Side-chain swaps in a nanobody against an ABM domain-containing protein

The starting design was a nanobody modelled with all three CDR loops against an ABM domain-containing protein from Pseudomonadota, at a site made mostly of strands, with helical residues alongside.

Target sequence: MPTVQLTGYIDVPENLLNEVLQALPDHVHNTRAEPGCLAFNVTQQTDRPTRFDVTEQFIDRQAFESHQQRVRLSDWGRLTVDVERYYEVTEHPSED

Starting nanobody: EVQLVESGGGLVQPGGSLRLSCAASGFFFEYSVMSWVRQAPGKGLEWVATINGGGSRIDYVDSVKGRFTISRDNAKKSLYLQMNSLRAEDTAVYYCAKVNARTREIDSRGQGTLVTVSS

In silico complex, binder last:
Amino acid sequence: MPTVQLTGYIDVPENLLNEVLQALPDHVHNTRAEPGCLAFNVTQQTDRPTRFDVTEQFIDRQAFESHQQRVRLSDWGRLTVDVERYYEVTEHPSED
Amino acid sequence: EVQLVESGGGLVQPGGSLRLSCAASGFFFEYSVMSWVRQAPGKGLEWVATINGGGSRIDYVDSVKGRFTISRDNAKKSLYLQMNSLRAEDTAVYYCAKVNARTREIDSRGQGTLVTVSS
Repeated sequence: MPTVQLTGYIDVPENLLNEVLQALPDHVHNTRAEPGCLAFNVTQQTDRPTRFDVTEQFIDRQAFESHQQRVRLSDWGRLTVDVERYYEVTEHPSED
Repeated sequence: EVQLVESGGGLVQPGGSLRLSCAASGFFFEYSVMSWVRQAPGKGLEWVATINGGGSRIDYVDSVKGRFTISRDNAKKSLYLQMNSLRAEDTAVYYCAKVNARTREIDSRGQGTLVTVSS
């Protein structure tokens, strides 16, 4: 079954940067605890502190979509409603 | 495989309106950056408008601001361009394009739909 990979970045408004930084560790922890999450990384860029690189990997499409639904209903989702998201989402064959 | 199918082009008089549609399949449309680009006869490709996956960021080329509106319906996997107050210089083949969010380059585009603005 194909895995789902998301790569890209988000641009956080300057006025939300501190709140996003405070909320980020819990968001990462909760995502990595989801069934089917294989990898989840959000990394603040050194030279552009309002931009965060995002990489995600999930075991299948259902796990990816469940993650997206959970995030929309979460405190993270409410905090980041106005954050600009720039993503590439692809499916990859499972390796044996 | 990525498929993008444009429709809604035609012949219209100056000042008229048209609505272009693009049906998308074969990729995660709702998370993808999408653009409209156009090619006038004998000219190169010109960027017209871009919208991110969530619709929170929209950009237009200056020549169409206030006249064109890009939109998307993620449930229907469709991209739209509402074109009002059309001018002769808007005559072109219009293409729906999937854009790579990191490189900002076009990954895929459709066959195009012809818009002719003429008296």

Numbering is sequential along each chain and follows no antibody scheme. In CDR1, F28 nestled among the target's V4, R61, F64, V89, T90 and E91, while Y31 lay against target F64, Q68 and V89. In CDR2, N52 rested on target Y86, and R57 formed a salt bridge with target E84. In CDR3, K98 paired with target E88, and A101 touched target Y86 and Y87 while making a backbone hydrogen bond to E88. The binder's R102 met target G8, and its R104 hydrogen-bonded to target Y9. Like charges also came close: binder R104 to target R51, and binder D107 to target E88.

All structures and effects here were computed rather than measured, by comparing predicted interfaces. Each trial made one swap in the running best nanobody, initially the starting design.

Trial 1 made the swap S56→R, and predicted affinity fell. The CDR2 serine had only grazed target V83 and E84. An arginine might seem a natural partner for that glutamate, but the variant could not be placed reliably on the target. The position may poorly accommodate a long side chain.

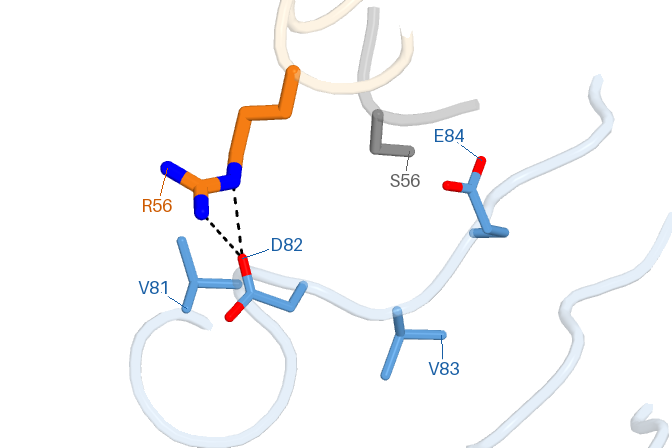
S56→R near target V83 and E84, with the old side chain gray, the new one orange and target residues blue. Only one of the repeated predictions is pictured each time, with dashes for its possible hydrogen bonds; the text goes by what most predictions agree on, which may be fewer bonds.

Trial 2, N100→D, brought a large predicted loss. This CDR3 asparagine had been in marginal contact with target E88, and the variant's position was uncertain. Aspartate has nearly the same shape but carries a negative charge, so repulsion from the glutamate is a plausible cause.

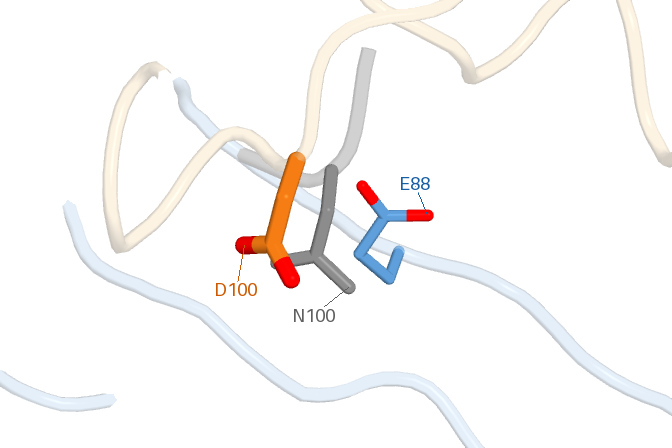
N100→D beside target E88.

In trial 3, R57→Y was strongly disfavored by the calculation. The CDR2 arginine had lain along target E84 and formed a salt bridge with it. Tyrosine offers a broad ring and a hydroxyl but cannot replace the positive charge, which may be partly why no dependable binding mode emerged.

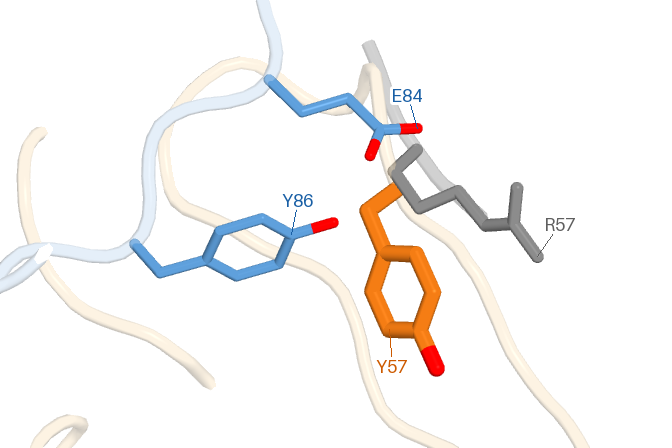
R57→Y with target E84 and Y86.

Trial 4 tested F28→D, and predicted affinity fell sharply. The CDR1 phenylalanine had covered a broad patch that included the target's nonpolar V4, F64 and V89. The variant had no trustworthy placement. Aspartate is short and costly to withdraw from water, so it probably made a poor substitute for the ring there.

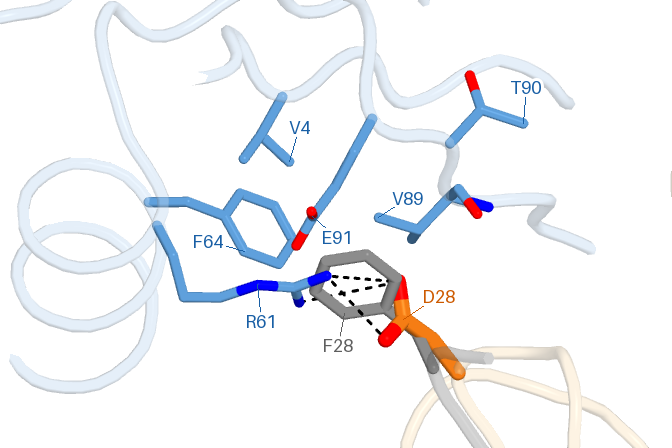
F28→D among target V4, R61, F64, V89, T90 and E91.

For Y31→R, in trial 5, the predicted effect was strongly negative. This CDR1 tyrosine had spanned the target's helical F64 and Q68 and its strand residue V89. With arginine the arrangement of the complex was in doubt, suggesting that a flexible, charged chain could not stand in for an aromatic ring on this largely nonpolar surface.

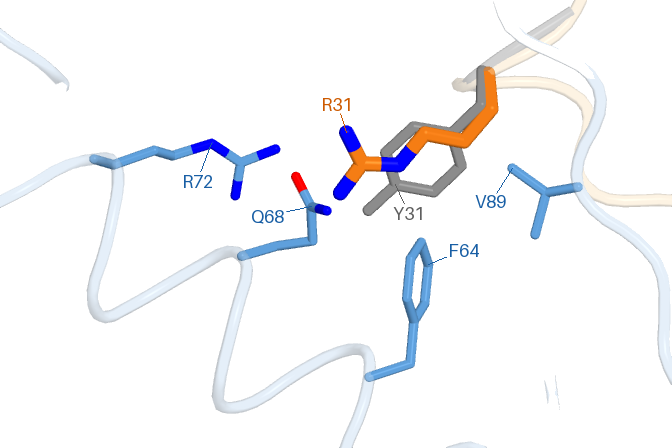
Y31→R, laid onto the earlier design's pose, with target F64, Q68, R72 and V89.

Trial 6 introduced D107→F and gave a large predicted loss. The CDR3 aspartate had sat near the like charge of target E88, so removing it might have been expected to help. The contacts do not explain the result, and the variant yielded no reliable geometry to inspect. An apparent repulsion does not by itself show that a residue is dispensable.

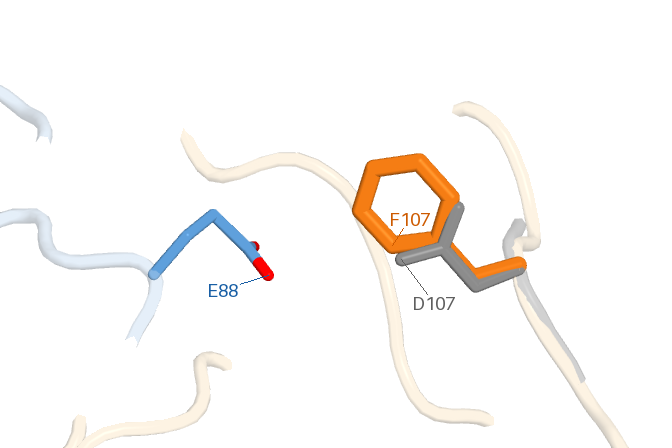
D107→F, overlaid on the earlier design's pose, near target E88.

Trial 7 made the swap A101→P, and predicted affinity rose. Proline kept this CDR3 position against target Y86 and Y87, while its backbone hydrogen bond went to target Y9 instead of E88. Elsewhere, binder V33 gained contact with target Y86, and binder R102 with target Y9. Proline restricts the backbone and has no amide hydrogen to donate, though its carbonyl can still accept a bond. It may have held the loop in a shape that suited the strands. This variant became the running best.

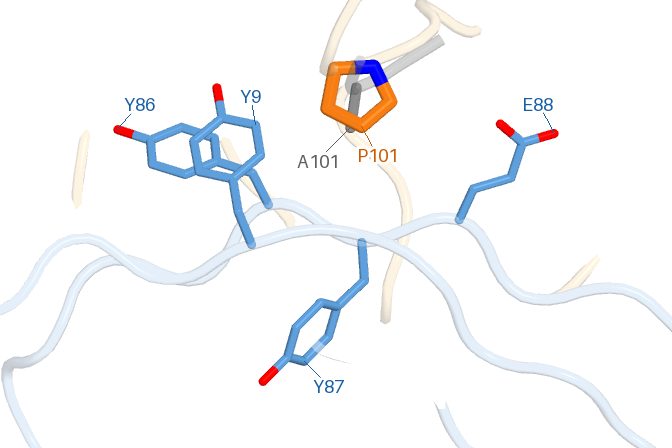
A101→P with target Y9, Y86, Y87 and E88.

In trial 8, the calculation strongly disfavored N52→W. In the running best, this CDR2 asparagine touched target Y86 and hydrogen-bonded to the backbone of target R85. The variant could not be positioned with confidence. Tryptophan is far larger and probably could not reproduce that close polar fit.

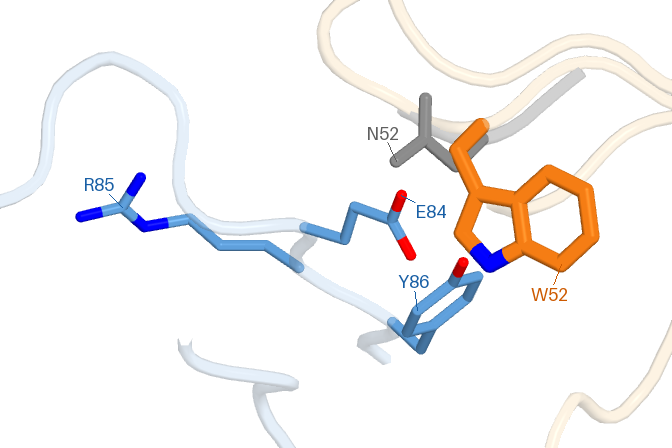
N52→W, superimposed on the earlier design's pose, with target E84, R85 and Y86.

Trial 9, F28→H, lowered predicted affinity greatly. Histidine kept a flat ring where phenylalanine had met target V4, F64, V89 and their neighbors, yet the binding mode became uncertain. Taken with the aspartate result, this suggested that the patch needed hydrophobic bulk, which a smaller, more polar ring did not supply.

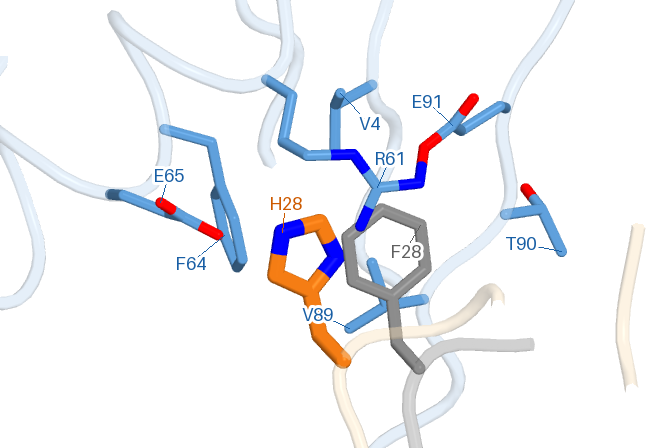
F28→H among target V4, R61, F64, E65, V89, T90 and E91.

Trial 10 tested P101→G, with a strongly negative predicted effect. Glycine made a backbone hydrogen bond to target E88, as alanine had, but gave up proline's bond to target Y9 and its contact with Y86 and Y87. The nanobody shifted: its F28 left target F64 and T90, its V33 left target Y86, and its E30 approached the like charge of target E65. New contacts from binder R102 to target T7 and from binder R104 to target Y86 did not compensate. The order of proline, then alanine, then glycine fits a preference for a stiff loop with some nonpolar surface here.

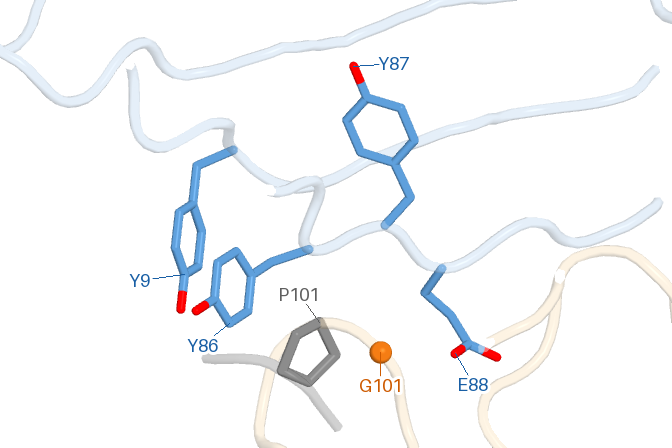
P101→G with target Y9, Y86, Y87 and E88.

A large predicted loss followed V33→P in trial 11. The CDR1 valine had leaned against target Y86, whereas the variant found no well-defined seat. Proline's ring may have distorted the local backbone or failed to reach the tyrosine. A constraint that suits one loop need not suit another.

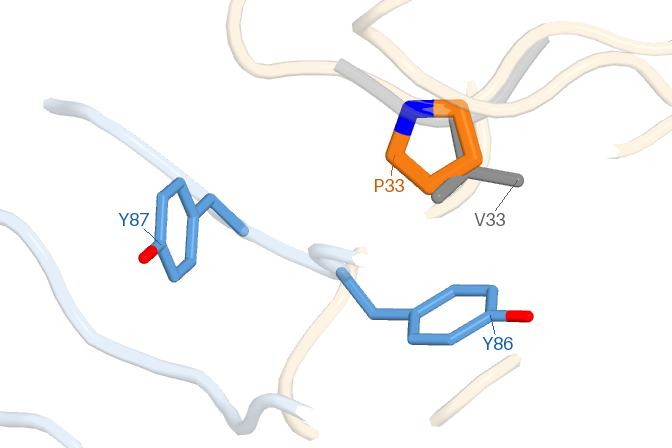
V33→P, laid onto the earlier design's pose, near target Y86 and Y87.

With R57→N, in trial 12, predicted affinity fell. Asparagine touched and hydrogen-bonded to both E84 and Y86 of the target, but arginine's salt bridge to E84 was gone. Since tyrosine had also lost ground here, the charge pair seems to have been worth more than the neutral contacts that replaced it.

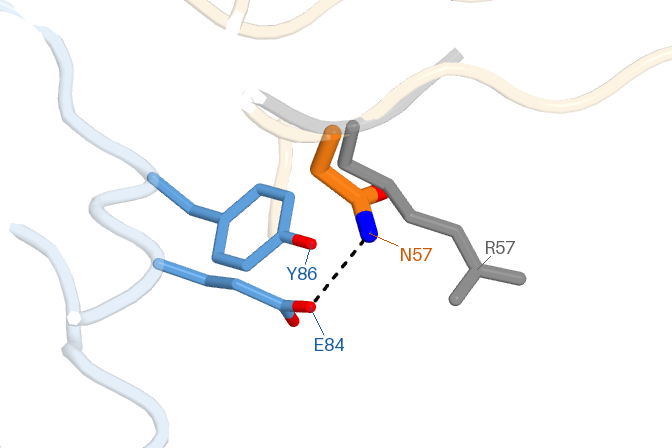
R57→N beside target E84 and Y86.

In trial 13, S56→L was heavily disfavored by the calculation. Serine had merely brushed target V83 and E84, and leucine left the placement unresolved. A charged replacement and a nonpolar one had now both fared worse, so small size may matter here, perhaps for the shape of CDR2.

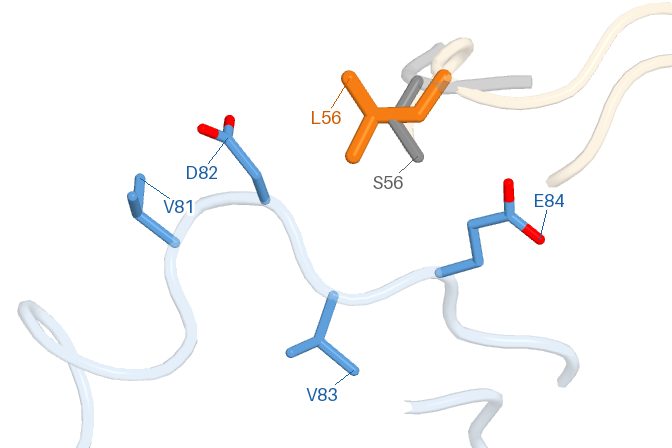
S56→L near target V81, D82, V83 and E84.

Trial 14 introduced F28→E, and predicted affinity dropped steeply. No credible arrangement replaced the ring's broad contact with the target. Glutamate reaches farther than aspartate and could in principle pair with target R61, but the outcome again pointed to a patch that rewards nonpolar burial.

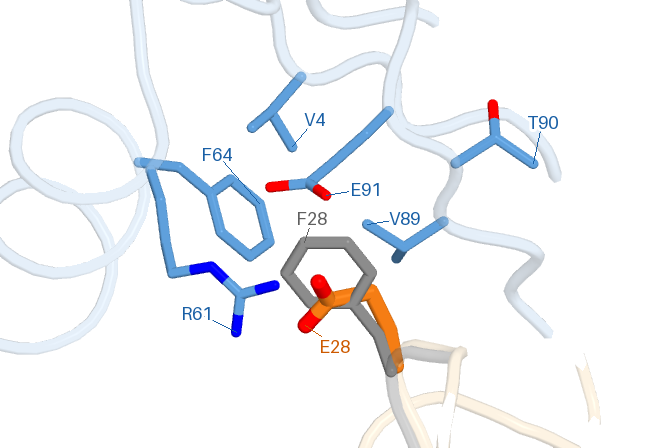
F28→E, overlaid on the earlier design's pose, among target V4, R61, F64, V89, T90 and E91.

The predicted effect of K98→D, in trial 15, was strongly negative. This CDR3 lysine had formed a salt bridge with target E88, and the variant could not be seated reliably. Reversing the charge probably turned attraction into repulsion, in a region where the binder's D107 already contributed an acid.

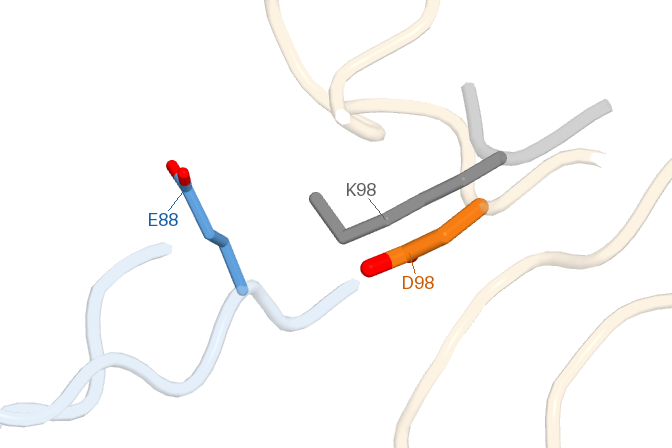
K98→D beside target E88.

Trial 16, V33→F, produced a large predicted loss. Valine had been in contact with target Y86, and a phenylalanine might conceivably have stacked on that ring. Instead the model of the complex became unreliable, possibly because the bulky, rigid side chain did not fit the space.

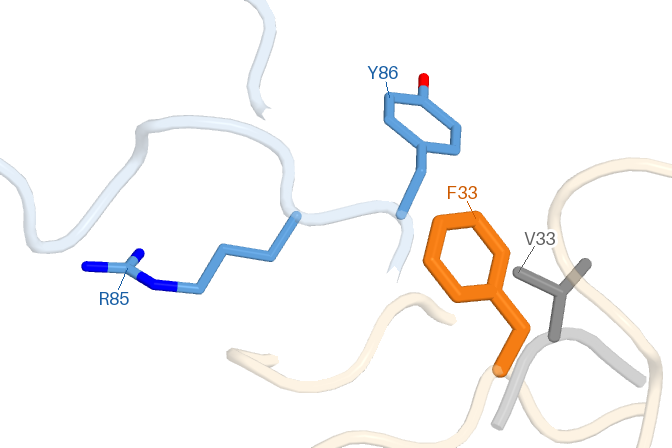
V33→F with target R85 and Y86.

In trial 17, V99→L was favored by the calculation. Neither side chain at this CDR3 position made steady contact with the target, so the contacts do not explain the gain. Leucine may have altered packing within the nanobody. The swap was carried forward with P101 in the new running best.

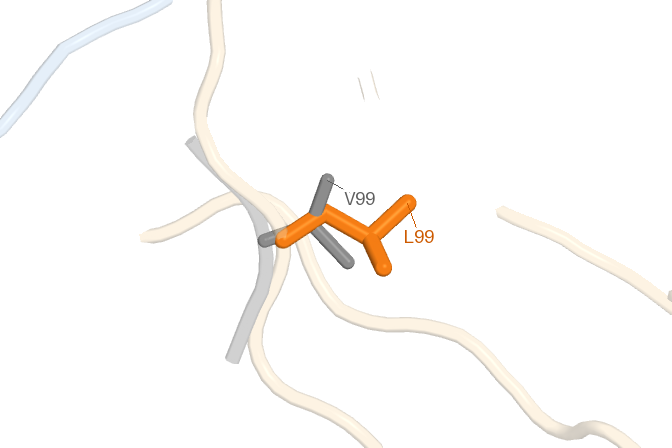
V99→L, with no target residue close enough to be drawn.

Trial 18 tested V33→L and gave a predicted gain. Leucine lay against target Y86, as valine had. It is longer than valine or proline and more adaptable than phenylalanine, so it may have met the ring more snugly without crowding it. L33 joined L99 and P101 in the running best.

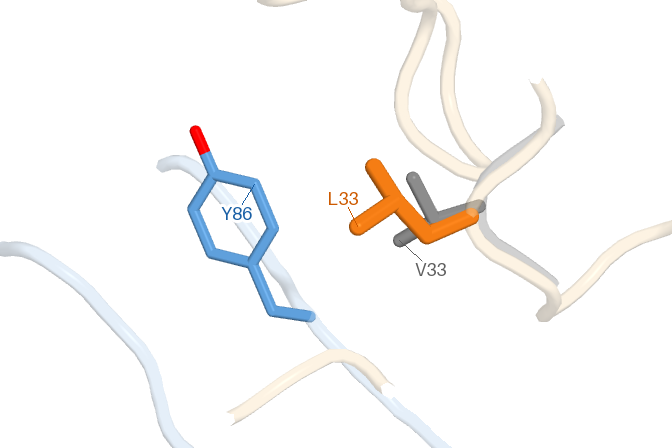
V33→L beside target Y86.

Trial 19 made the swap N52→G, and predicted affinity fell sharply. Glycine removed the side chain that had bonded to the backbone of target R85 and touched Y86, and the nanobody's placement became uncertain. Both enlarging and removing this side chain had been costly, suggesting that its size and polar group mattered together.

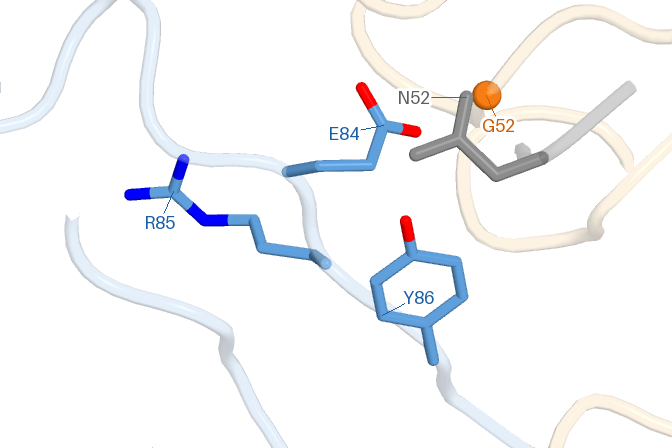
N52→G with target E84, R85 and Y86.

The best design overall carried V33→L/V99→L/A101→P. Its interface was confidently modelled, and its predicted affinity was far above that of the start.

Final nanobody: EVQLVESGGGLVQPGGSLRLSCAASGFFFEYSLMSWVRQAPGKGLEWVATINGGGSRIDYVDSVKGRFTISRDNAKKSLYLQMNSLRAEDTAVYYCAKLNPRTREIDSRGQGTLVTVSS

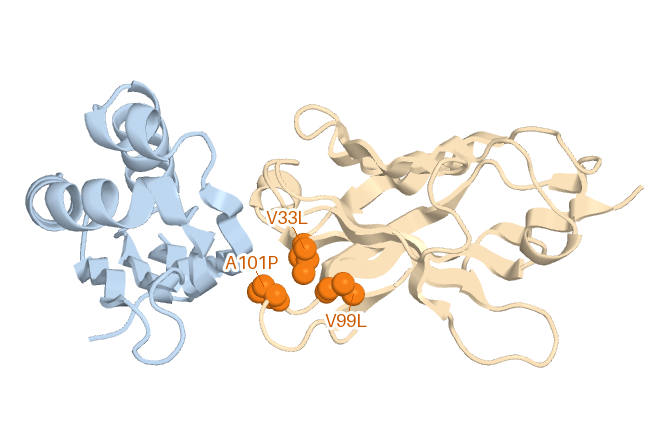
The whole final complex, with the target pale blue, the binder pale orange and the side chains of V33→L/V99→L/A101→P as orange spheres.

Against this target, the predictions favored hydrophobic aromatic rings where helix and strand meet. In the final design, binder F28 lay against target R61, V89, T90 and E91, and binder Y31 against target F64, Q68, Y87 and V89. Around target Y86, they favored a close fit from the binder: a medium aliphatic leucine at 33, an asparagine at 52 bonding to the backbone of target R85, and a proline at 101 whose backbone bonded to target Y9. Leucine was also preferred to valine at binder position 99, despite lacking steady target contact.

The target's acids were best met by positive side chains, with binder R57 paired to target E84 and binder K98 to target E88. In the final model, binder R102 also formed a salt bridge with target D53 and contacted target G8 and Y9, while binder R104 hydrogen-bonded to that same tyrosine, though neither arginine was tested by a swap.

On the binder, the predictions argued against charged or more polar replacements at 28 and 31, acids at 98 and 100, and loss of the charge at 57. They also disfavored larger side chains at 52 and 56, glycine at 52 and 101, proline or phenylalanine at 33, and phenylalanine at 107.